Engineer: The target is the protein with UniProt accession Q56419, and its site is a patch of helices and adjoining loops. The starting design is a 104-residue minibinder.

Target sequence: MEGRTLEEVQEEVFKRHGVLVPKKELEDLAKALEEAGLLLTEKVEARLKEEEEKLKRERPMRLAGLSYPEGEREARAFLEAFRASYPGEGEEARVLLMPHLEPSRVPEVYGAALAALEKTPPPERIYLVGVAHRPLKEKAAALPVPFQTPFGPALPDLPALQALDALLPFELFNTPLAFREEHSLELPLFFLKGRFPEARVLPLLVARRSPELGEALKVVLRDFPGLLVLAVDLSHVGPRFGDTPLTRTLAEEARRRDLGFLERLAEGEPEAALAFLGANPTRIDGVEVVASLLPLLRERKGKVLAHRLDLEAPTLSAVGAGTLVL

Starting binder: SPIEEAKRLIEEAIRLAQEGREEEALEKLKEAIKILIENGASPEEVAEIAFRAAMELVRRGAPPELILRLVKEVARAAEEAGASPETVQKIAIEAYDRIREERG

Structure prediction before any mutation:
């Protein structure tokens, strides 16, 4: 009874229709609805437990046929089309910042990431750090299982993941269901696996700032060298994100904010990049990831390869996306 | 005294490890570490104890997974004894580094 007693409901029905429904009939209806809701809850819980058990063995594709092609041949053509959308040359990356926004909305930004990967020697492993869109039990999490892609499974680097877990003051393998629909890993992984088919992956999510993660990764990267990828989007502006409708002025400010942030990261000054965002750091999707990984970003200089503020006309909103190499 | 009890538990943990009773050895080590933390042991002192236990396991040819588990269990014992997340991580990193240095 959503904040109303049966007597209140009965009185309301009488006022509207001039008929007093017997209290027993209302009680019988309420019981039936409660039982139906309980059965639905049990069915949902059982399905989620089943999916959780499957996620302990592998993470299936969720966006094939929606965001990228399911077939390998078509997927390779898709990669080539995205690379072609960026006419520039890349630069070698030890750290790559790339988006997780829907690829078709920012094709040249993903193309710039592919250009950087062309200049990057094939790594033994990729540290893929995304943004948790579902709650985690801890500040960060990993899922140490194969992630399916059109190019075959992206295999986990189990020794590196186990070392990382050992160096954290919390259990790293803590929220399998948070990975089920996590596009911040799946979308970048498509591009990374397509370019580096032999690389193993550490699929990581950050929900909240974790300085401990950055300190642990510094140690693990020393012993297990690889490519660090920050799979993050930038400014989120407009009503879809709790702001006023997007105007030209607000869009220009969002673009300047994104570029100022990226440029300070490119100077090896991640603390300055965070300070530049001022009192509203939550307007950039990747803040928690950058704030967690400070030890890995300090003094590492690089270049901004691409940026777009992608407009969402129906919502008068926008999302920024960029490609940065360090 | 608490320090003497911790020393006894460490010696017992090493003996159990030499006998191949790794789970029992880990439980004794965890108990000793909790006592030391509760009595003011520094992260460096706790890491030294983890290092001593790890060296015995290395000498016996223990698999890397057990060594990493030992590091994690030492960190968990420190947390259970009230150490801050930063202190817990310092202990884990120092133990890991010393174990890695000795293994080459």
């Amino acid at each position: 009874m959503e904040g109303r007693t049966l007597e209140e409901v009965q009185e309301e029905v009488f006022k509207r229709h001039g008929v007093l429904v017997p209290k027993k009939e209302l009680e019988d209806l309420a019981k039936a609805l409660e039982e139906a809701g309980l059965l639905l809850t049990e069915k949902v819980e059982a399905r989620l437990k089943e999916e959780e058990e499957k996620l302990k063995r592998e993470r299936p594709m969720r966006l094939a046929g929606l965001s990228y092609p399911e077939g390998e041949r078509e997927a390779r053509a898709f990669l080539e089309a995205f690379r072609a959308s960026y006419p520039g040359e890349g630069e070698e990356a030890r750290v790559l910042l790339m988006p997780h926004l829907e690829p078709s909305r920012v094709p040249e930004v993903y193309g710039a990431a592919l250009a950087a990967l062309e200049k990057t020697p094939p790594p033994e492993r990729i540290y893929l750090v995304g943004v948790a869109h579902r709650p985690l039990k801890e500040k960060a999490a990993a899922l140490p299982v194969p992630f399916q892609t059109p190019f075959g499974p992206a295999l986990p680097d189990l020794p590196a993941l186990q070392a990382l877990d050992a160096l954290l003051p919390f259990e790293l393998f803590n929220t399998p269901l948070a990975f089920r629909e996590e596009h911040s890993l799946e979308l970048p992984l498509f591009f990374l696996k397509g370019r580096f088919p032999e690389a193993r992956v550490l699929p990581l999510l950050v929900a909240r700032r974790s300085p401990e993660l950055g300190e642990a990764l510094k140690v693990v990267l020393r012993d297990f060298p690889g490519l660090l990828v920050l799979a993050v989007d930038l400014s989120h502006v407009g009503p879809r994100f709790g702001d006023t409708p997007l105007t030209r002025t607000l869009a220009e400010e969002a673009r300047r904010r994104d570029l100022g942030f990226l440029e300070r990261l490119a100077e090896g000054e991640p603390e300055a990049a965070l300070a530049f965002l001022g009192a509203n750091p939550t307007r950039i999707d990747g803040v928690e990831v950058v704030a967690s990984l400070l030890p890995l970003l300090r003094e590492r200089k690089g270049k901004v390869l691409a940026h777009r503020l992608d407009l969402e006309a129906p919502t008068l909103s926008a999302v920024g996306a960029g490609t940065l190499v360090l | 005294s608490p320090i003497e009890e911790a020393k006894r538990l460490i010696e017992e943990a090493i003996r159990l490890a030499q006998e191949g009773r790794e789970e029992e050895a880990l439980e004794k080590l965890k108990e000793a570490i909790k006592i030391l933390i509760e009595n003011g042991a520094s992260p460096e002192e706790v890491a030294e104890i983890a290092f001593r236990a790890a060296m015995e396991l290395v000498r016996r040819g223990a698999p890397p997974e057990l060594i990493l588990r030992l590091v994690k269990e030492v960190a968990r014992a420190a947390e259970e004894a009230g150490a801050s997340p930063e202190t817990v991580q310092k202990i884990a990193i120092e133990a890991y580094d010393r174990i890695r240095e000795e293994r080459g």

Analyst: Binder helices 4 and 5 face two target stretches, P159 to E171 and E212 to F224. All structures and binding effects here are computed, and none has been tested experimentally. Each variant is compared with the parent sequence, the best design up to that point.

Engineer: Binder V71 rests against target A166, while binder R103 has no lasting contact. Gain, loss or no change from V71A with R103V?

Analyst: Essentially no change is predicted, so the parent stays. Neither new residue holds a contact, and binder L68 and K72 also lose their packing on target A166. That packing seems dispensable in this combination.

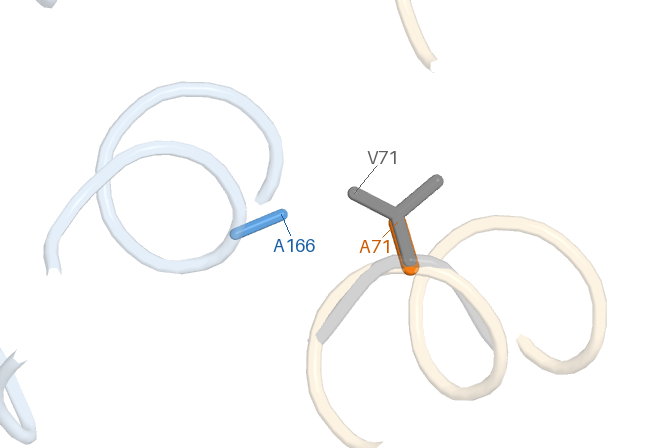
V71A beside target A166, with the old side chain gray, the new one orange and the target's residues blue. Here and below, any dashes link polar atoms that lie close in one sampled model; the text counts only contacts that most of the models share.

Engineer: Binder Q89 hydrogen-bonds to the backbone of target L167 and E212. Where does Q89L with R103V land relative to the parent sequence?

Analyst: Above it in the predictions, and both swaps carry forward. L89 trades those bonds for packing against target E215, V103 stays out of contact, and binder P85 leaves target P169. The contacts don't explain the gain, and neither swap can take sole credit.

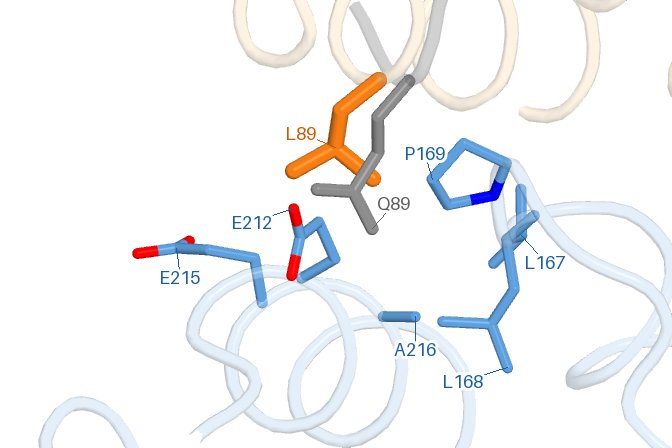
Q89L with target L167, P169, E212 and E215.

Engineer: Binder L68 lies against target Q162, A163 and A166, and binder L89 against target E215. Is L68Y with L89R neutral for binding?

Analyst: No, it's predicted to be probably detrimental, and the parent stays. The modeled placement is too uncertain to assign contacts or blame either swap.

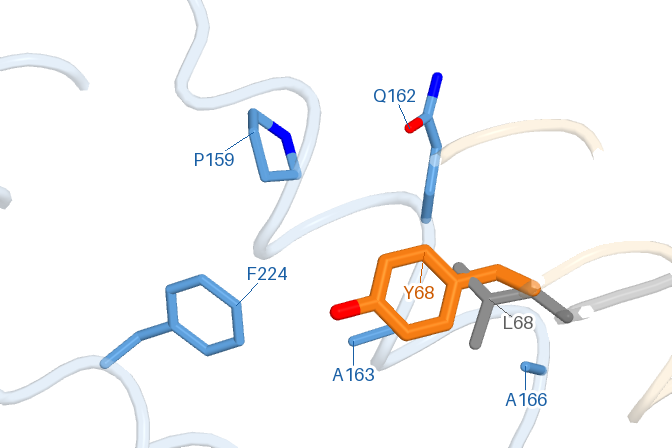
L68Y among target P159, Q162, A163, A166 and F224.

Engineer: Take those same two leucines and make L68Y with L89W. Does this variant retain less affinity than the parent?

Analyst: Yes, it's expected to retain far less, so it is dropped. Again, no reliable binding arrangement emerges. Two large rings may be hard to accommodate, but that is only an inference.

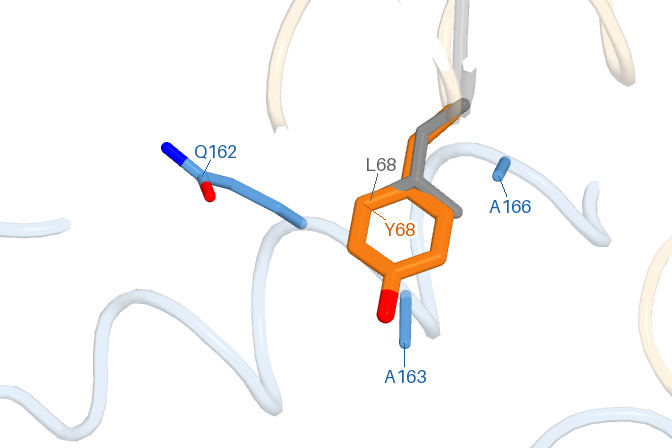
L68Y near target Q162, A163 and A166.

Engineer: Binder E65 grazes target Q162, binder V71 now only brushes target A166, and binder L89 still meets target E215. Could E65L, V71I and L89Q cost the binder some grip?

Analyst: No, the predicted grip tightens greatly, and this becomes the parent sequence. L65 settles against target Q162, while I71 only skims A166. Q89 regains its backbone bonds to target L167 and E212, and both it and binder P85 lean on target P169. Glutamine's amide can donate and accept hydrogen bonds, which may help bridge the two target stretches. Still, an earlier variant improved while losing it, so the credit belongs to the combination.

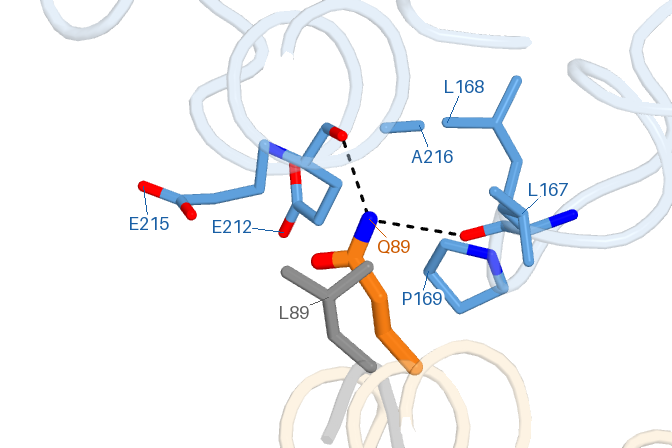
L89Q with target L167, P169, E212 and E215.

Engineer: Binder E22 and K30, in helix 2, have no stable target partners, while binder D97 forms a salt bridge with target R222. Will the target be bound less tightly after E22L, K30R and D97E?

Analyst: Yes, probably less tightly by the prediction, so none is kept. E97 preserves the bridge, and the helix 2 positions remain out of contact. Binder R100 comes near target R222, and repulsion between these positive charges could contribute, as could effects within the binder's fold.

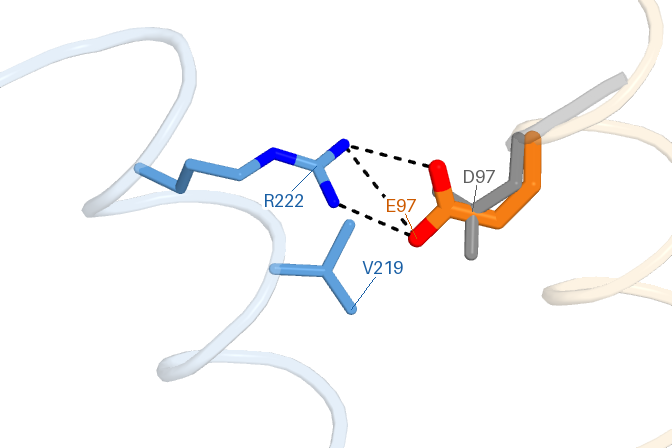
D97E beside target V219 and R222.

Engineer: Binder L65 touches target Q162, binder I71 skims target A166, and binder I93 sits against target L167 and V219. Gain, loss or no change from L65E, I71V and I93L?

Analyst: No real change is computed, and the parent stays. L93 covers the same nonpolar pair, suggesting that either aliphatic side chain fits. E65 and V71 make only glancing contact. Undoing those two swaps without loss hints that Q89 mattered in the earlier gain, unless L93 compensates here.

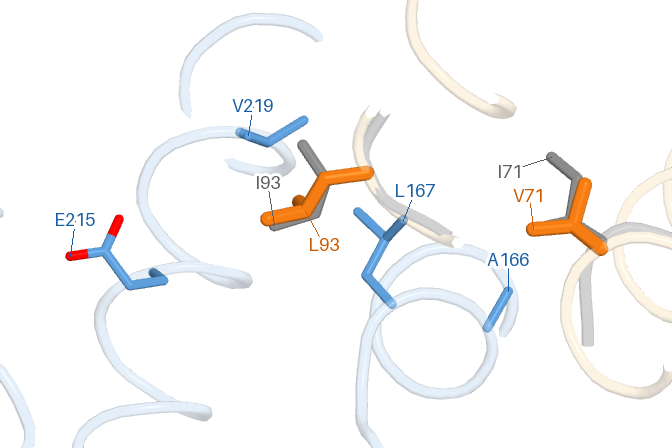
I93L and I71V with target A166, L167, E215 and V219.

Engineer: Binder R76, in helix 4, makes a salt bridge to target E171. Where does R76Y land relative to the parent?

Analyst: Far below it in the predictions, so arginine stays. Y76 hydrogen-bonds to target E171, and binder R100 again approaches target R222. This swap stands alone, and the likely lesson is that a neutral hydroxyl cannot replace a positive charge beside this acidic loop residue.

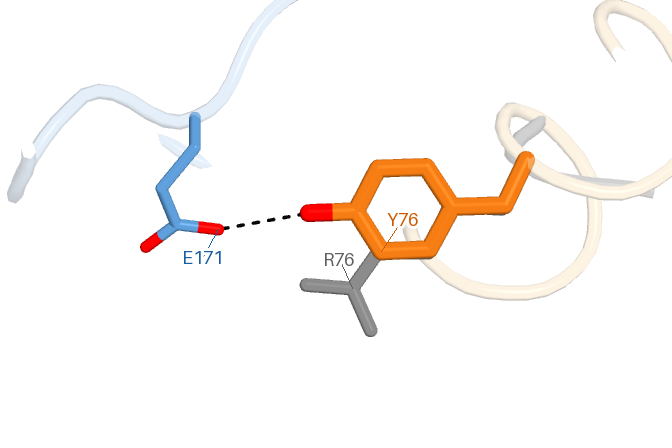
R76Y opposite target E171.

Engineer: Binder L65 and I71 lie by target Q162 and A166, and binder Q89 bonds to the target backbone. Are L65E, I71V and Q89F together neutral for binding?

Analyst: No, they're predicted to be strongly detrimental and are discarded. There is no trustworthy pose to inspect. The first two swaps were tolerated alongside I93L, so suspicion falls on phenylalanine. Its bulk is a likelier problem than lost hydrogen bonds alone, since leucine lacks those too.

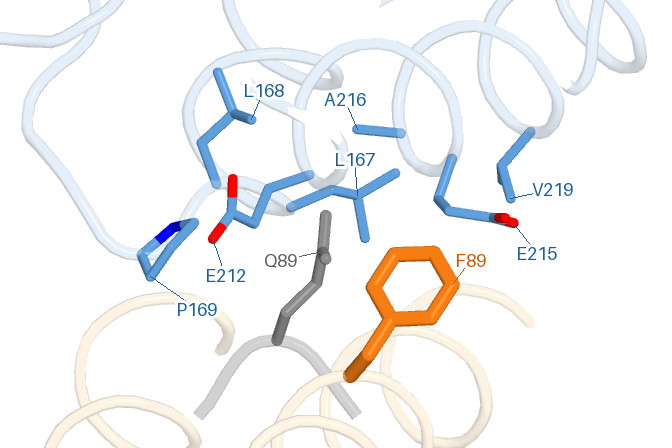
Q89F among target L167, P169, E212, E215 and V219.

Engineer: In helix 4, binder I71 hardly reaches target A166, and binder A75 has no persistent contact. Does the I71V and A75G variant retain less affinity?

Analyst: No, it's predicted to hold more, and it becomes the parent sequence. V71 now nestles against target A166 as binder L68 leaves it, while G75 has no stable contact. Glycine usually destabilizes helices, but removing a methyl group might let this one sit differently. Neither swap is isolated here.

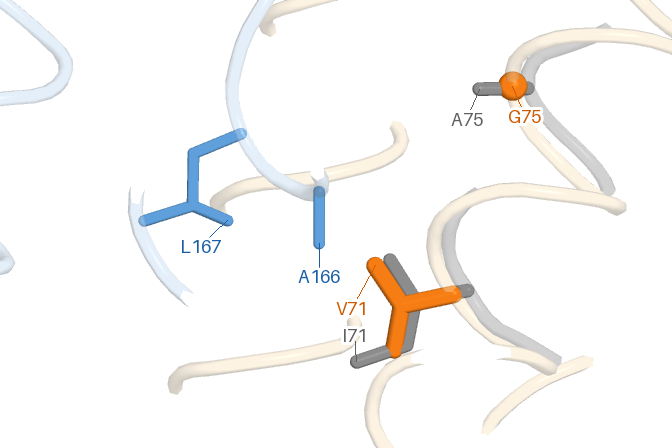
I71V and A75G near target A166 and L167.

Engineer: Binder D97 still pairs with target R222. Will the target be bound less tightly after D97E alone?

Analyst: No, about equally tightly as modeled, so D97 stays. The salt bridge survives, though binder I93 loses contact with target V219. Either acid seems to serve, which suggests the earlier probable loss involved the helix 2 swaps or the different parent.

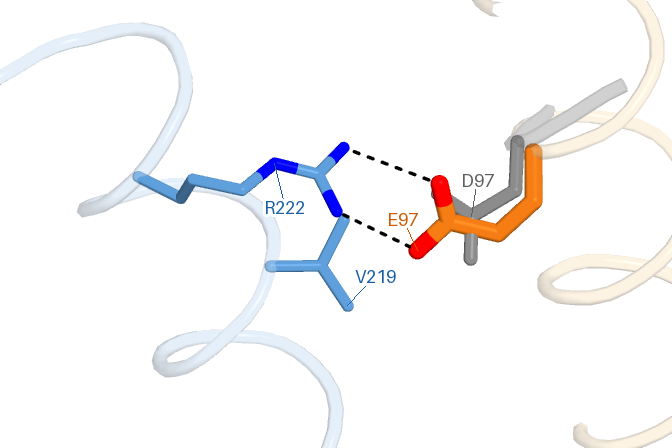
D97E with target V219 and R222.

Engineer: Binder L65 rests on target Q162, while binder G75 and I99, the latter in helix 5, lack regular target contacts. Gain, loss or no change from L65E, G75A and I99W?

Analyst: A large predicted loss, and the parent stands. E65 just grazes target Q162, neither A75 nor W99 engages the target, and packing on target A166 shifts from binder V71 back to L68. Tryptophan might disturb the binder's own packing, but the two reversions could also be responsible.

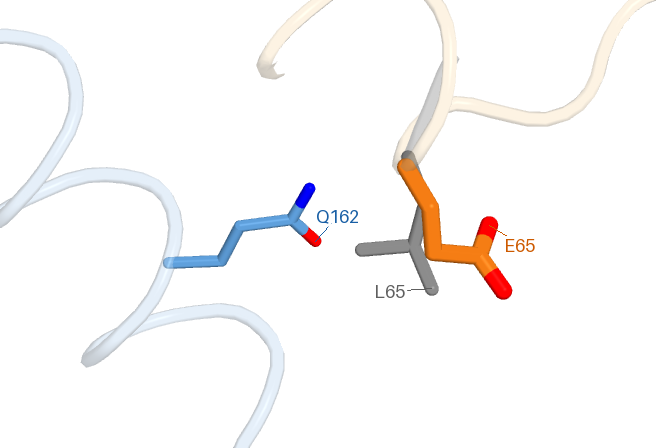
L65E beside target Q162.

Engineer: From those same three residues, where does L65E, G75A and I99F land relative to the parent?

Analyst: Far below it by prediction, so it is dropped too. F99 makes no lasting target contact, and the other shifts repeat. A smaller ring doesn't rescue the combination, and the cause remains unresolved.

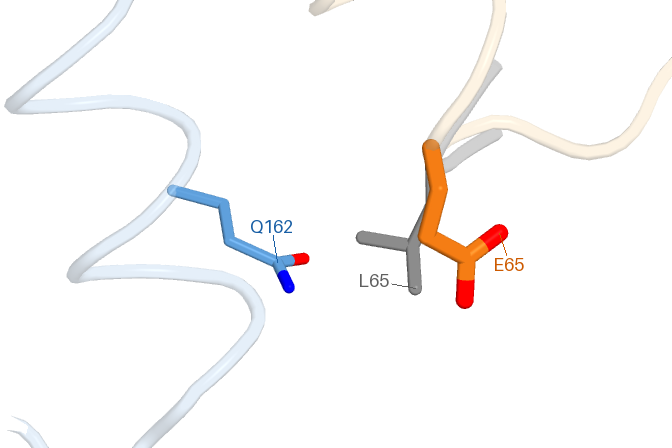
L65E and target Q162.

Engineer: Binder L68 contacts target Q162 and A163, and binder I93 contacts target L167, E215 and V219. Is L68Y with I93Y neutral for binding?

Analyst: No, it's computed to be detrimental, and the parent stays. Y68 additionally reaches target F224, and Y93 hydrogen-bonds to the backbone of target A216. However, binder L65 leaves target Q162, and binder P85 and V88 leave target P169. The larger rings may gain local contacts by displacing their neighbors.

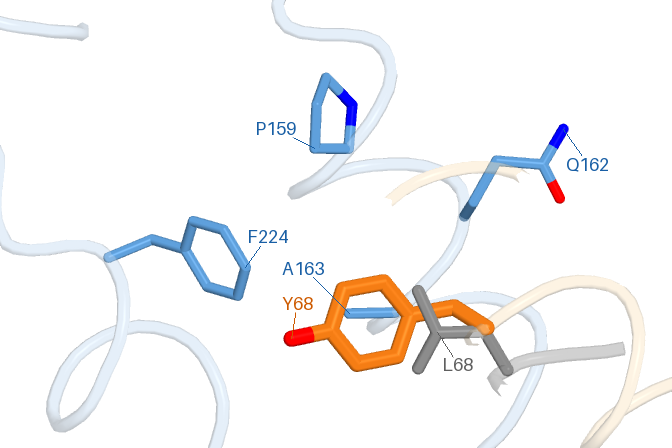
L68Y among target P159, Q162, A163 and F224.

Engineer: Which design comes out best overall?

Analyst: The one carrying E65L, A75G and R103V. It is predicted to bind far better than the start, with a confidently modeled interface.

Final binder: SPIEEAKRLIEEAIRLAQEGREEEALEKLKEAIKILIENGASPEEVAEIAFRAAMELVRRGAPPLLILRLVKEVGRAAEEAGASPETVQKIAIEAYDRIREEVG

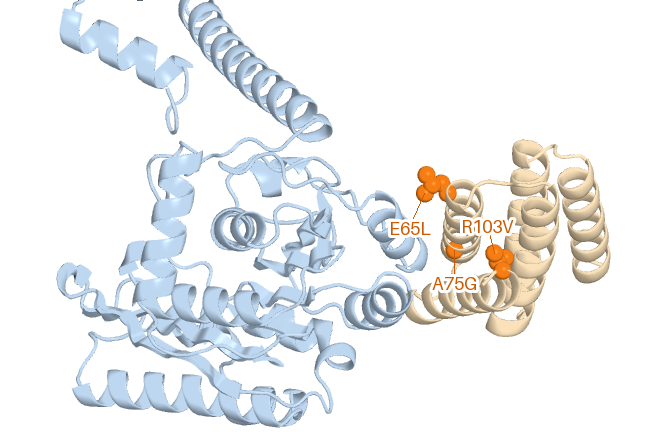
The whole final complex, with the target pale blue, the binder pale orange and side chains that differ from the start as orange spheres.

Engineer: What does this target want from a binder?

Analyst: The predictions favor nonpolar packing flanked by matched charges. On helix 4, binder L65, L68 and V71 cover target Q162, A163 and A166, and G75 is favored together with V71. Binder K72 pairs with target D165 and bonds to the nearby backbone. The clearest single preference is for positively charged binder R76 opposite target E171.

On helix 5, binder P85 and V88 meet target P169, and binder Q89 bonds to the target backbone, though leucine is also workable there. Binder A92, Y96 and an isoleucine or leucine at 93 cover the target's L167 and V219 patch. Either acid at binder 97 suits target R222, while binder Y96 and R100 engage target D223. Several of these positions were never varied, so their roles rest on modeled contacts alone.

The predictions disfavor trading the charge at binder 76 for tyrosine, and they disfavor aromatic rings at binder 68, 89, 93 and 99, although those rings only ever appear alongside other swaps.